# Designing an antibody Fv against Prp

The target is the ribosomal processing cysteine protease Prp from Bacteria candidate phyla.

Target sequence: MVEVFFPRPVGTRLRLKVTGHARADTKGKDPVCAAVSALVQIFLGGMEREVQATVEGIFEEGLCDVQVAVKPSRQAEFTAISRVFRFGFEKLAQDYPSHIRIVN

Starting Fv, each chain numbered sequentially: VH: EVQLVESGGGLVQPGGSLRLSCAASGFNFDDGKTHWVRQAPGKGLEWVASINPRWGSTSYADSVKGRFTISADTSKNTAYLQMNSLRAEDTAVYYCARNFGTGGVRLSNTMAYWGQGTLVTVSS VL: DIQMTQSPSSLSASVGDRVTITCRASQSIGDFLAWYQQKPGKAPKLLIYSTSSLQSGVPSRFSGSRSGTDFTLTISSLQPEDFATYYCQQSDGGDITFGQGTKVEIK

Predicted structure:
């Protein structure tokens, strides 16, 4: 069971926690874990590269527990991207309710 | 044991270039961020640049944007700082530093491991 | 653009004293603050990360706290090896800024 903690941002800050996922290439047989991993990596990498976010915390196979922060001048972009990715995780949980749980 | 070794410092004239290297051992280079921090003689610490090799993201202090380039070669466990258009105010000891370098990817701008530094002197 | 103002710039203290060093951020930085110790001729050493988390191998006499944009490093009972310069570091929003440093000297 993959658990996703992706609350709404508080101003310029967000904590993201995702557990129970494995990297896609472990067996090549778990498309749900692959989709979750892709969303996490694209969110964190995209925030860091495109919005110059600070990402601090742990990012390992099966565990992501990070804080993300941006400058106030980037808050609108941060909020919009966070909403898109929150929808993505919610959609995956809706489509795979026996594999993914939102835990806010 | 985690080790960071800087090299490439030296004396250079204003307008010149140098390339610093930070060779790392004891950890997977993709598992953290590398930072360059400098300290002018008798002065405080000044962050210069950072790279996250996992995503290829870089960041720079305003004082060096457009003149310095940070890069990494993960196959050699080495980060680089290319310094162009050097000025007298760039004179400093240059440290490389990393977050945690063992197990998992650690996404942090804290600097748990430091090299011994390499001196760059920009003088006519 | 975040400025970190350390105070005091220097202080004199005796072994056994309680020492307090403050950093003020020019804007909210959440908990994205670290403290470093540096002795002459040596690289800095990480003491505290995330405002109050003690780095492995750092003595428990060191602690960190926050009130709003004011951050405090406390040494509960100063030891001879603690005479050094201390720096705060913020990392909120993708930039990294150090305070100007606080030199702790023997009284």
């Amino acid at each position: 069971m993959v658990e996703v903690f992706f609350p709404r941002p508080v101003g310029t800050r967000l904590r993201l926690k995702v557990t129970g996922h494995a990297r896609a290439d472990t067996k090549g047989k778990d498309p749900v874990c692959a989709a979750v991993s892709a969303l996490v990596q694209i969110f964190l990498g995209g925030m860091e590269r495109e919005v110059q976010a600070t990402v601090e915390g742990i990012f390992e196979e099966g565990l992501c527990d990070v804080q993300v922060a941006v400058k106030p001048s980037r808050q609108a972009e941060f909020t919009a991207i966070s909403r898109v990715f929150r929808f993505g995780f919610e959609k995956l949980a809706q489509d795979y309710p026996s594999h993914i749980r939102i835990v806010n | 044991e985690v080790q960071l070794v800087e090299s490439g410092g030296g004396l250079v004239q204003p307008g010149g270039s140098l390339r610093l290297s930070c060779a790392a051992s004891g950890f997977n280079f993709d598992d953290g961020k590398t930072h360059w921090v400098r300290q002018a003689p008798g002065k405080g610490l000044e962050w210069v640049a950072s790279i996250n090799p996992r995503w290829g993201s870089t960041s720079y202090a305003d004082s060096v944007k457009g003149r310095f380039t940070i890069s990494a070669d993960t196959s050699k466990n080495t980060a680089y700082l290319q310094m162009n258009s050097l000025r007298a105010e760039d004179t400093a000891v240059y440290y490389c530093a990393r977050n945690f370098g063992t197990g998992g990817v650690r996404l942090s701008n804290t600097m748990a491991y430091w090299g011994q530094g390499t001196l760059v002197t920009v003088s006519s | 653009d975040i400025q970190m103002t350390q105070s005091p710039s220097s202080l004199s203290a005796s072994v056994g004293d309680r020492v307090t060093i403050t950093c003020r951020a020019s804007q909210s930085i959440g908990d994205f603050l670290a403290w470093y110790q540096q002795k002459p001729g040596k690289a800095p050493k990480l003491l505290i990360y995330s405002t109050s988390s003690l780095q492995s191998g750092v003595p428990s006499r060191f602690s960190g706290s926050r009130s709003g944009t004011d951050f405090t490093l406390t040494i509960s009972s100063l030891q001879p090896e603690d005479f050094a310069t201390y720096y705060c570091q913020q990392s909120d929003g993708g930039d990294i800024t150090f305070g100007q440093g606080t030199k702790v000297e023997i009284k």

All structures and changes in binding described here were computed, not measured.

## The CDR3 loops and their neighbours

Round 1 examined H:Ser108 to Arg with L:Gly93 to Thr (H: and L: mark the antibody chains; unprefixed residues are the target's). Predicted binding was greatly diminished. The serine had grazed Val55 and Glu56, and the glycine backbone had hydrogen-bonded to Thr54. The variant could not be placed reliably, so its contacts offered no explanation.

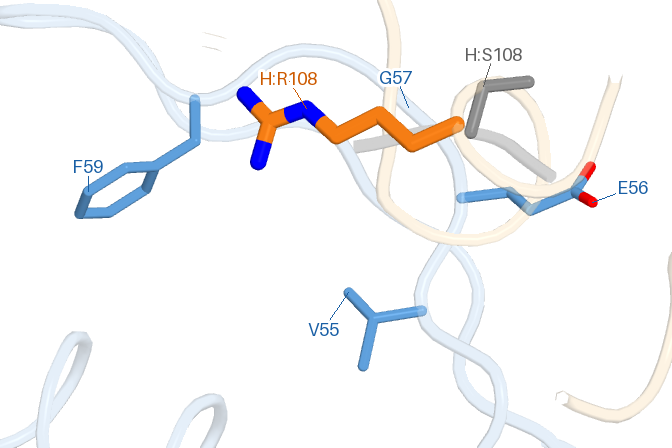
H:Ser108 to Arg overlaid on the earlier pose near Val55, Glu56 and Gly57, with the old side chain gray, the new one orange and target residues blue. These views use one predicted model apiece and draw its polar contacts as dashes; a bond that most other predictions lack is treated as absent in the text.

In round 2, the variant with H:Lys33 to Arg and L:Ser28 to Tyr was predicted to bind about as well as the incumbent, still the starting design. The arginine kept the salt bridge to Glu48 and reached the Val55 backbone, while the tyrosine engaged Arg13. Losing the backbone bond from H:Leu107 to Glu56 may have offset these gains.

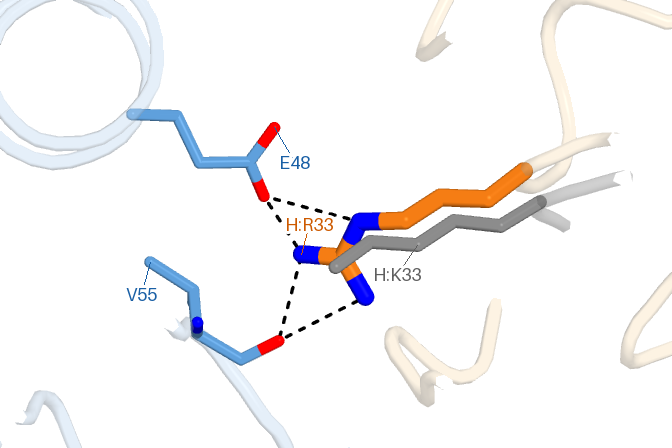
H:Lys33 to Arg, with Glu48 and Val55.

With H:Ser108 to Asp and L:Gln27 to Arg in round 3, the binder roughly matched the incumbent in the prediction. The aspartate made a backbone hydrogen bond with Val55 and lay against Glu56. The arginine leaned more firmly on Pro72 but brought positive charge near Arg13. Neither change was kept.

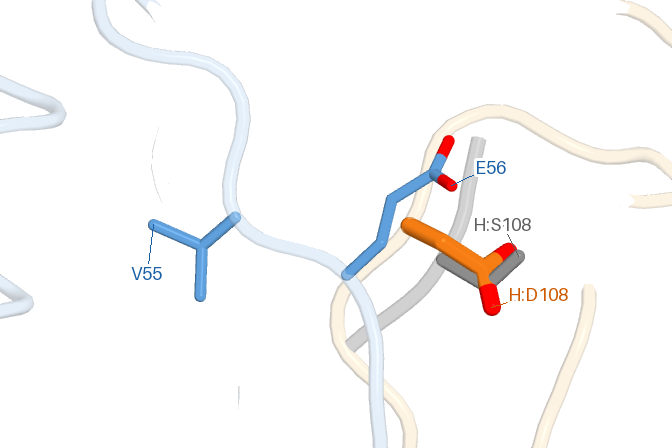
H:Ser108 to Asp, with Val55 and Glu56.

Round 4 tested L:Ser50 to Asp with L:Gly93 to Gln, and computed binding was essentially unaffected. The glutamine preserved the backbone bond to Thr54 and added contact with Val70 and Lys71, so glycine did not seem essential there. The aspartate, however, put a negative charge beside Glu56, and H:Leu107 lost its bond to that residue.

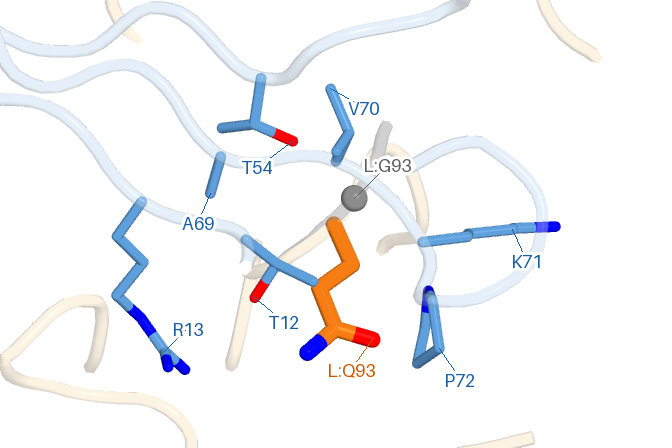
L:Gly93 to Gln, with Thr54, Val70 and Lys71.

## CDR-H3 and CDR-L1 across the target's strands

The round 5 variant, H:Gly104 to Arg with L:Gly30 to Phe, was a stronger predicted binder and became the incumbent. Both glycines had only skimmed the target. The arginine now lay along Ile58 and Glu60 and formed a salt bridge with the latter, a natural use for a long, basic side chain. The phenylalanine rested against Arg13. This round alone could not divide the credit.

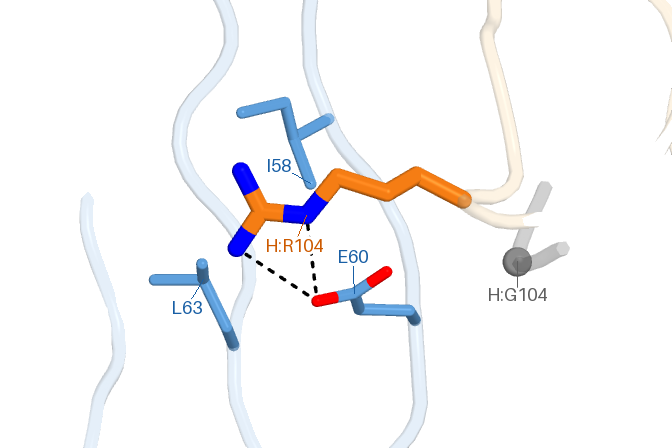
H:Gly104 to Arg, with Ile58, Glu60 and Leu63.

With H:Arg104 to Gln and L:Phe32 to Tyr in round 6, the binder was predicted to underperform the incumbent. Glutamine still hydrogen-bonded to Glu60 but gave up the salt bridge and the Ile58 contact, a plausible cost. The tyrosine stayed on Glu56 while trading Ala69 for Gln67.

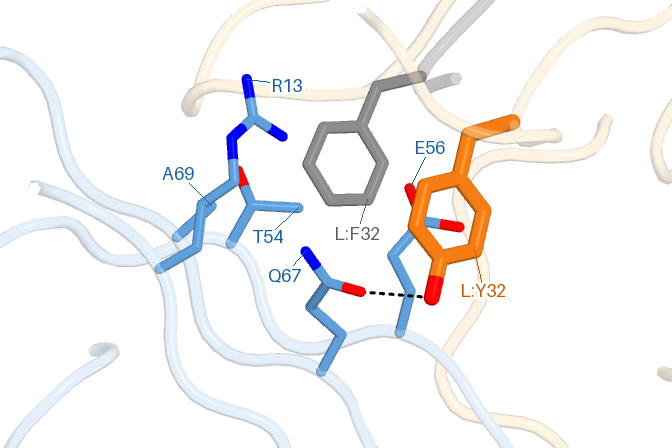
L:Phe32 to Tyr, with Glu56, Gln67 and Ala69.

Round 7 examined L:Ser28 to Asp with L:Phe32 to Ile. Modelled binding hardly moved, and the incumbent stayed. Position 28 gained a backbone hydrogen bond to Arg13, and the isoleucine touched Glu56 and Gln67, much as tyrosine had. An aromatic ring therefore seemed dispensable at L:32.

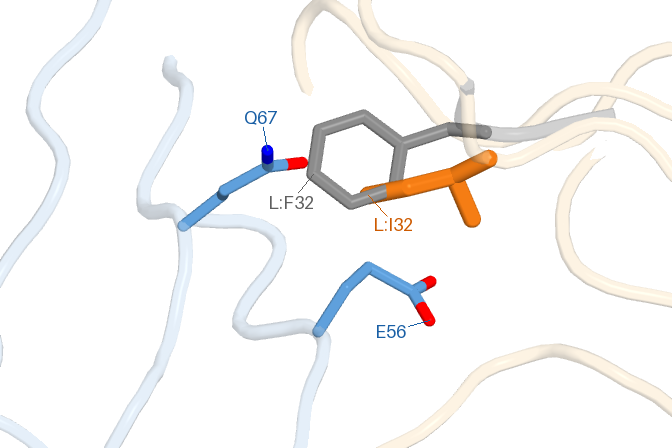
L:Phe32 to Ile near Glu56 and Gln67, with the old binder overlaid on the new pose.

## CDR-H2 at the helix, and the CDR1 loops

In round 8, the variant with H:Asn52 to Lys and H:Arg54 to Glu was predicted to be a far weaker binder. The asparagine had hydrogen-bonded to Glu48 on the target's helix, and the arginine had lain against Phe59. No dependable complex emerged. Lysine might look suited to Glu48, but H:Lys33 already paired with it, and the longer side chain may not have fitted.

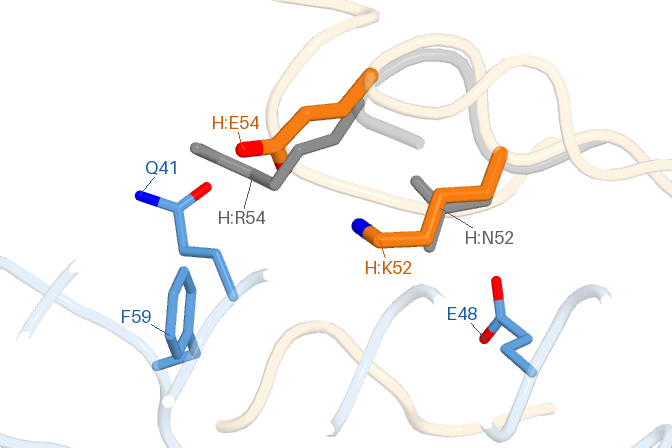
H:Asn52 to Lys and H:Arg54 to Glu overlaid on the earlier pose, with Gln41, Glu48 and Phe59.

With H:Ser57 to Pro and H:Arg106 to Val in round 9, computed binding fell far below the incumbent's. Proline stayed against Glu48 and Arg49 but had no hydroxyl to replace serine's hydrogen bond to Glu48, and it may also have strained the loop. The valine lost even the arginine's slight contact with Gly57.

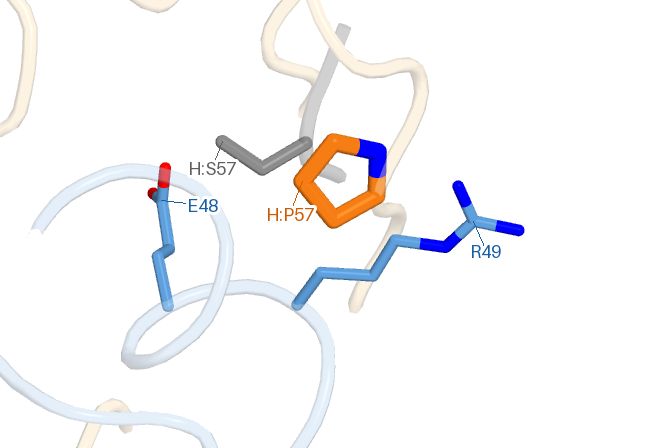
H:Ser57 to Pro, with Glu48 and Arg49.

Round 10 paired H:Asp31 to Glu with L:Phe30 to Gly, leaving predicted binding about the same and the incumbent in place. Neither acid at H:31 made lasting contact, and the restored glycine only brushed Arg13. That the ring could go so cheaply suggested that H:Arg104 had supplied most of the gain in round 5.

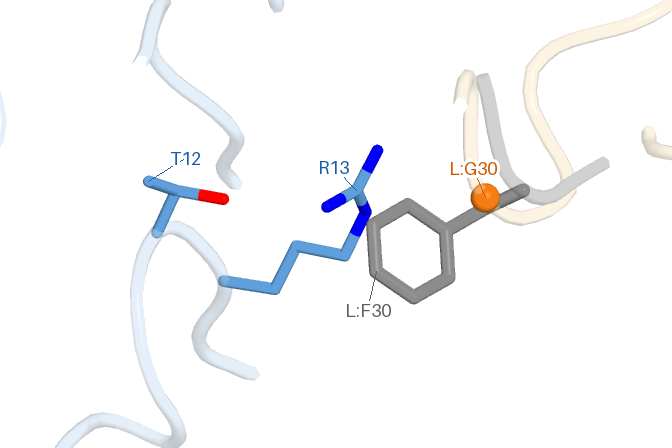
L:Phe30 to Gly, with Thr12 and Arg13.

## The strand from Thr54 to Glu60 and its flanks

The round 11 variant, H:Leu107 to Asp with L:Ser91 to Ala, was a much weaker binder in the model. The leucine had nestled against Val55 and Phe59 while its backbone bonded to Gly57, and the serine had hydrogen-bonded to Thr54 and Glu56. The variant had no trustworthy pose. A carboxylate on that hydrophobic patch was probably costly, though the missing serine hydroxyl could also have mattered.

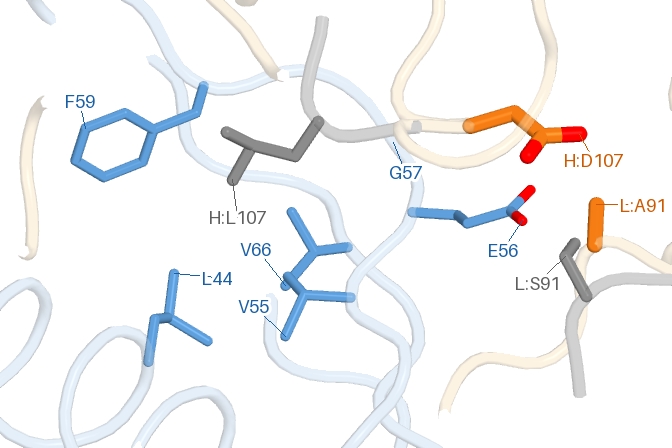
H:Leu107 to Asp and L:Ser91 to Ala overlaid on the earlier pose, with Val55, Glu56 and Phe59.

With H:Arg104 to Asn and L:Ser50 to Asn in round 12, the binder was predicted to trail the incumbent. Neither asparagine held a steady contact. Because the serine had been only marginally near Glu56, the likelier cause was the loss of the arginine's hold on Ile58 and Glu60.

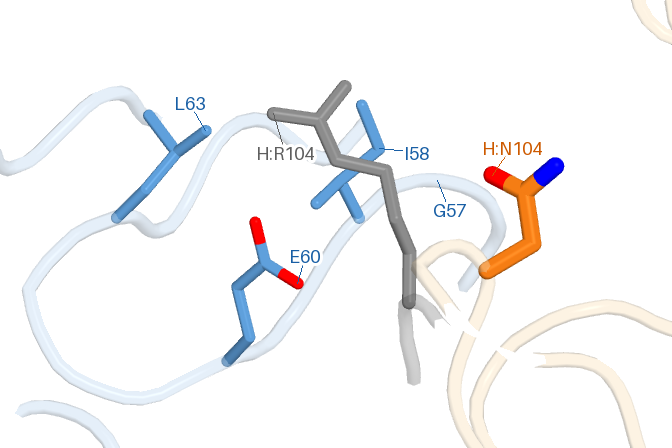
H:Arg104 to Asn, with Ile58 and Glu60.

Round 13 examined H:Arg104 to Leu with H:Leu107 to Lys, and predicted binding was sharply diminished. The model gave no reliable placement. Chemically, both changes looked mismatched, putting a hydrocarbon where Glu60 had found a countercharge and a charge where Val55 and Phe59 had found a hydrocarbon.

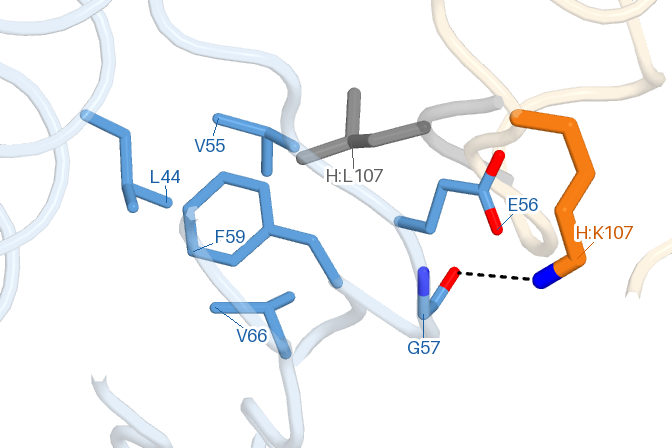
H:Leu107 to Lys, with Val55, Gly57 and Phe59.

In round 14, the variant with H:Arg54 to Val and L:Phe32 to Ser was a weaker predicted binder. Valine retained the Phe59 contact, whereas serine lost the phenylalanine's contacts with Glu56 and Ala69. L:Ser91 also released Thr54, and H:Ser57 loosened from the helix. Set beside the tolerated isoleucine, this hinted that L:32 needed some bulk.

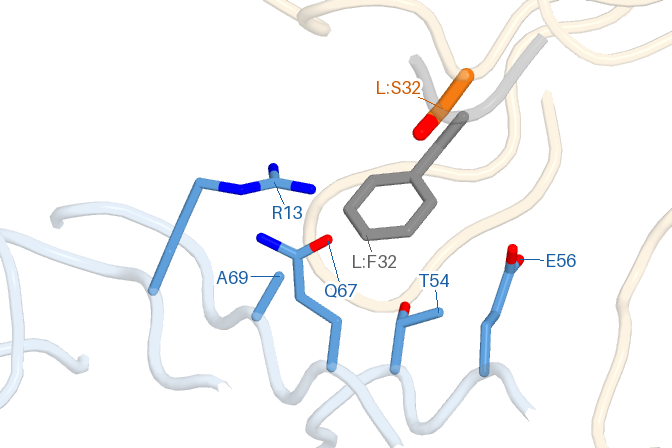
L:Phe32 to Ser, with Glu56, Gln67 and Ala69.

With H:Arg104 to His and H:Leu107 to Arg in round 15, the binder underperformed the incumbent in the calculation. Histidine only grazed Phe59 and Glu60. The new arginine left the hydrophobic patch for a salt bridge with Glu48, the pose shifted, and H:Lys33 and H:Asn52 lost their bonds to that glutamate. The new bridge apparently came at the expense of an existing network.

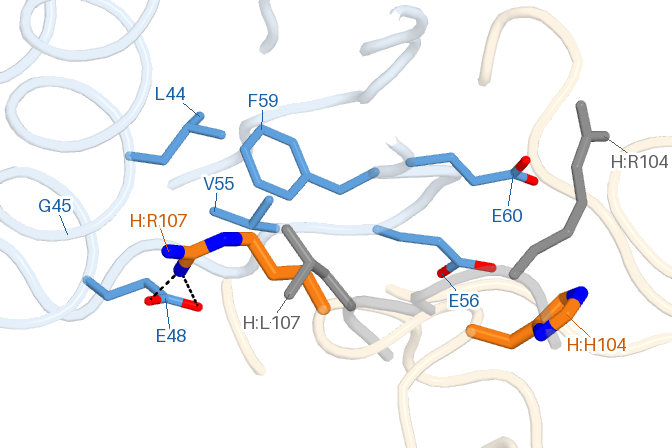
H:Leu107 to Arg and H:Arg104 to His, with Glu48, Val55, Phe59 and Glu60.

Round 16 tested H:Ser57 to Lys with H:Arg104 to Tyr. Computed binding dropped steeply. The lysine merely skirted Glu48, Arg49 and Gln52, without serine's hydrogen bond, and the tyrosine brushed Phe59 instead of pairing with Glu60. The binder shifted, and H:Trp55 came away from Leu44 and Glu48, so the grip on both helix and strand seemed to suffer.

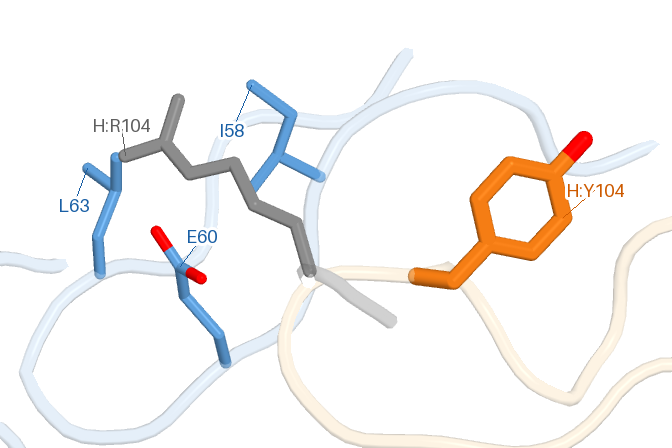
H:Arg104 to Tyr, with Ile58, Glu60 and Leu63.

The round 17 variant, H:Leu107 to Ile with L:Asp92 to Leu, was predicted to be a far stronger binder and became the incumbent. Isoleucine preserved the contacts with Val55 and Phe59 and the backbone bond to Gly57. The aspartate had been only loosely near Thr54 and Ala69, whereas leucine settled against Ala69, Val70 and Lys71, a surface with plenty of aliphatic carbon. H:Trp55 also gained a hydrogen bond to Gln41, and H:Ser108 one to Glu56. The added hydrophobic contact was a plausible cause, but neither change was tested alone.

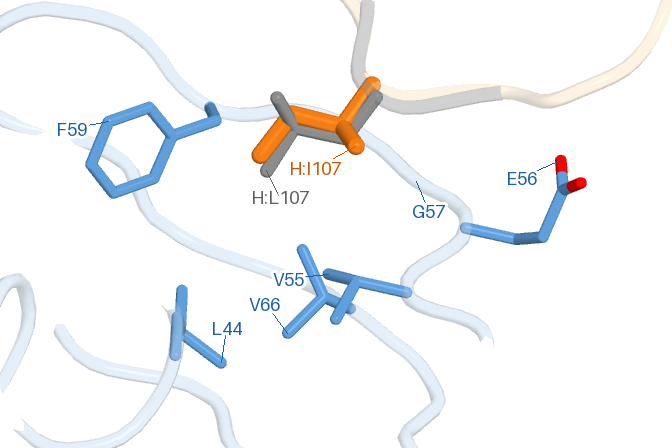
H:Leu107 to Ile, with Leu44, Val55, Gly57 and Phe59.

## The whole interface

The best design carried H:Gly104 to Arg, H:Leu107 to Ile, L:Gly30 to Phe and L:Asp92 to Leu. It was predicted to bind far better than the starting Fv, with a confidently modelled interface.

Final sequences: VH: EVQLVESGGGLVQPGGSLRLSCAASGFNFDDGKTHWVRQAPGKGLEWVASINPRWGSTSYADSVKGRFTISADTSKNTAYLQMNSLRAEDTAVYYCARNFGTGRVRISNTMAYWGQGTLVTVSS VL: DIQMTQSPSSLSASVGDRVTITCRASQSIFDFLAWYQQKPGKAPKLLIYSTSSLQSGVPSRFSGSRSGTDFTLTISSLQPEDFATYYCQQSLGGDITFGQGTKVEIK

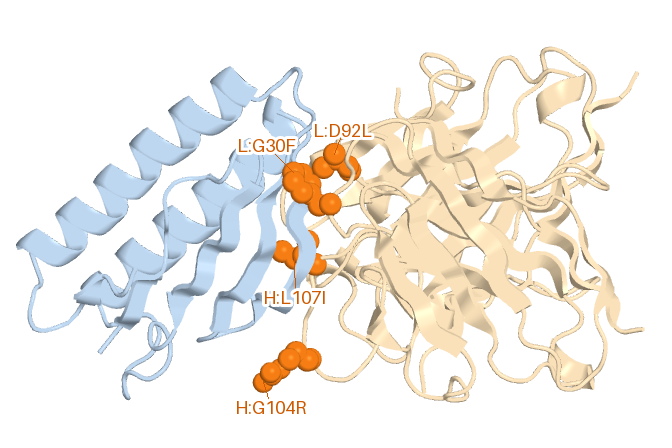
The final complex, with the target pale blue, the binder pale orange and side chains that differ from the start as orange spheres.

Although the changes always came in pairs, the predictions favor a consistent arrangement. Along the target's strand, they favor CDR-H3 backbone bonds to Gly57 and Phe59, arginine at H:104 to meet Glu60, and isoleucine or leucine at H:107 against Val55 and Phe59. At the helix, they favor a basic residue at H:33 and the small polar H:Asn52 and H:Ser57 around Glu48, with H:Trp55 covering Leu44 and Gly45. On the light chain, they favor a sizeable hydrophobic residue at L:32, leucine at L:92 against Ala69 to Lys71, and backbone bonds from CDR-L3 to Thr54.

The predictions argue against charge at H:107, giving up the arginine at H:104, disturbing the hydrogen bonds to Glu48, or shrinking L:32 to serine. Extra contacts around Arg13 appeared to offer little.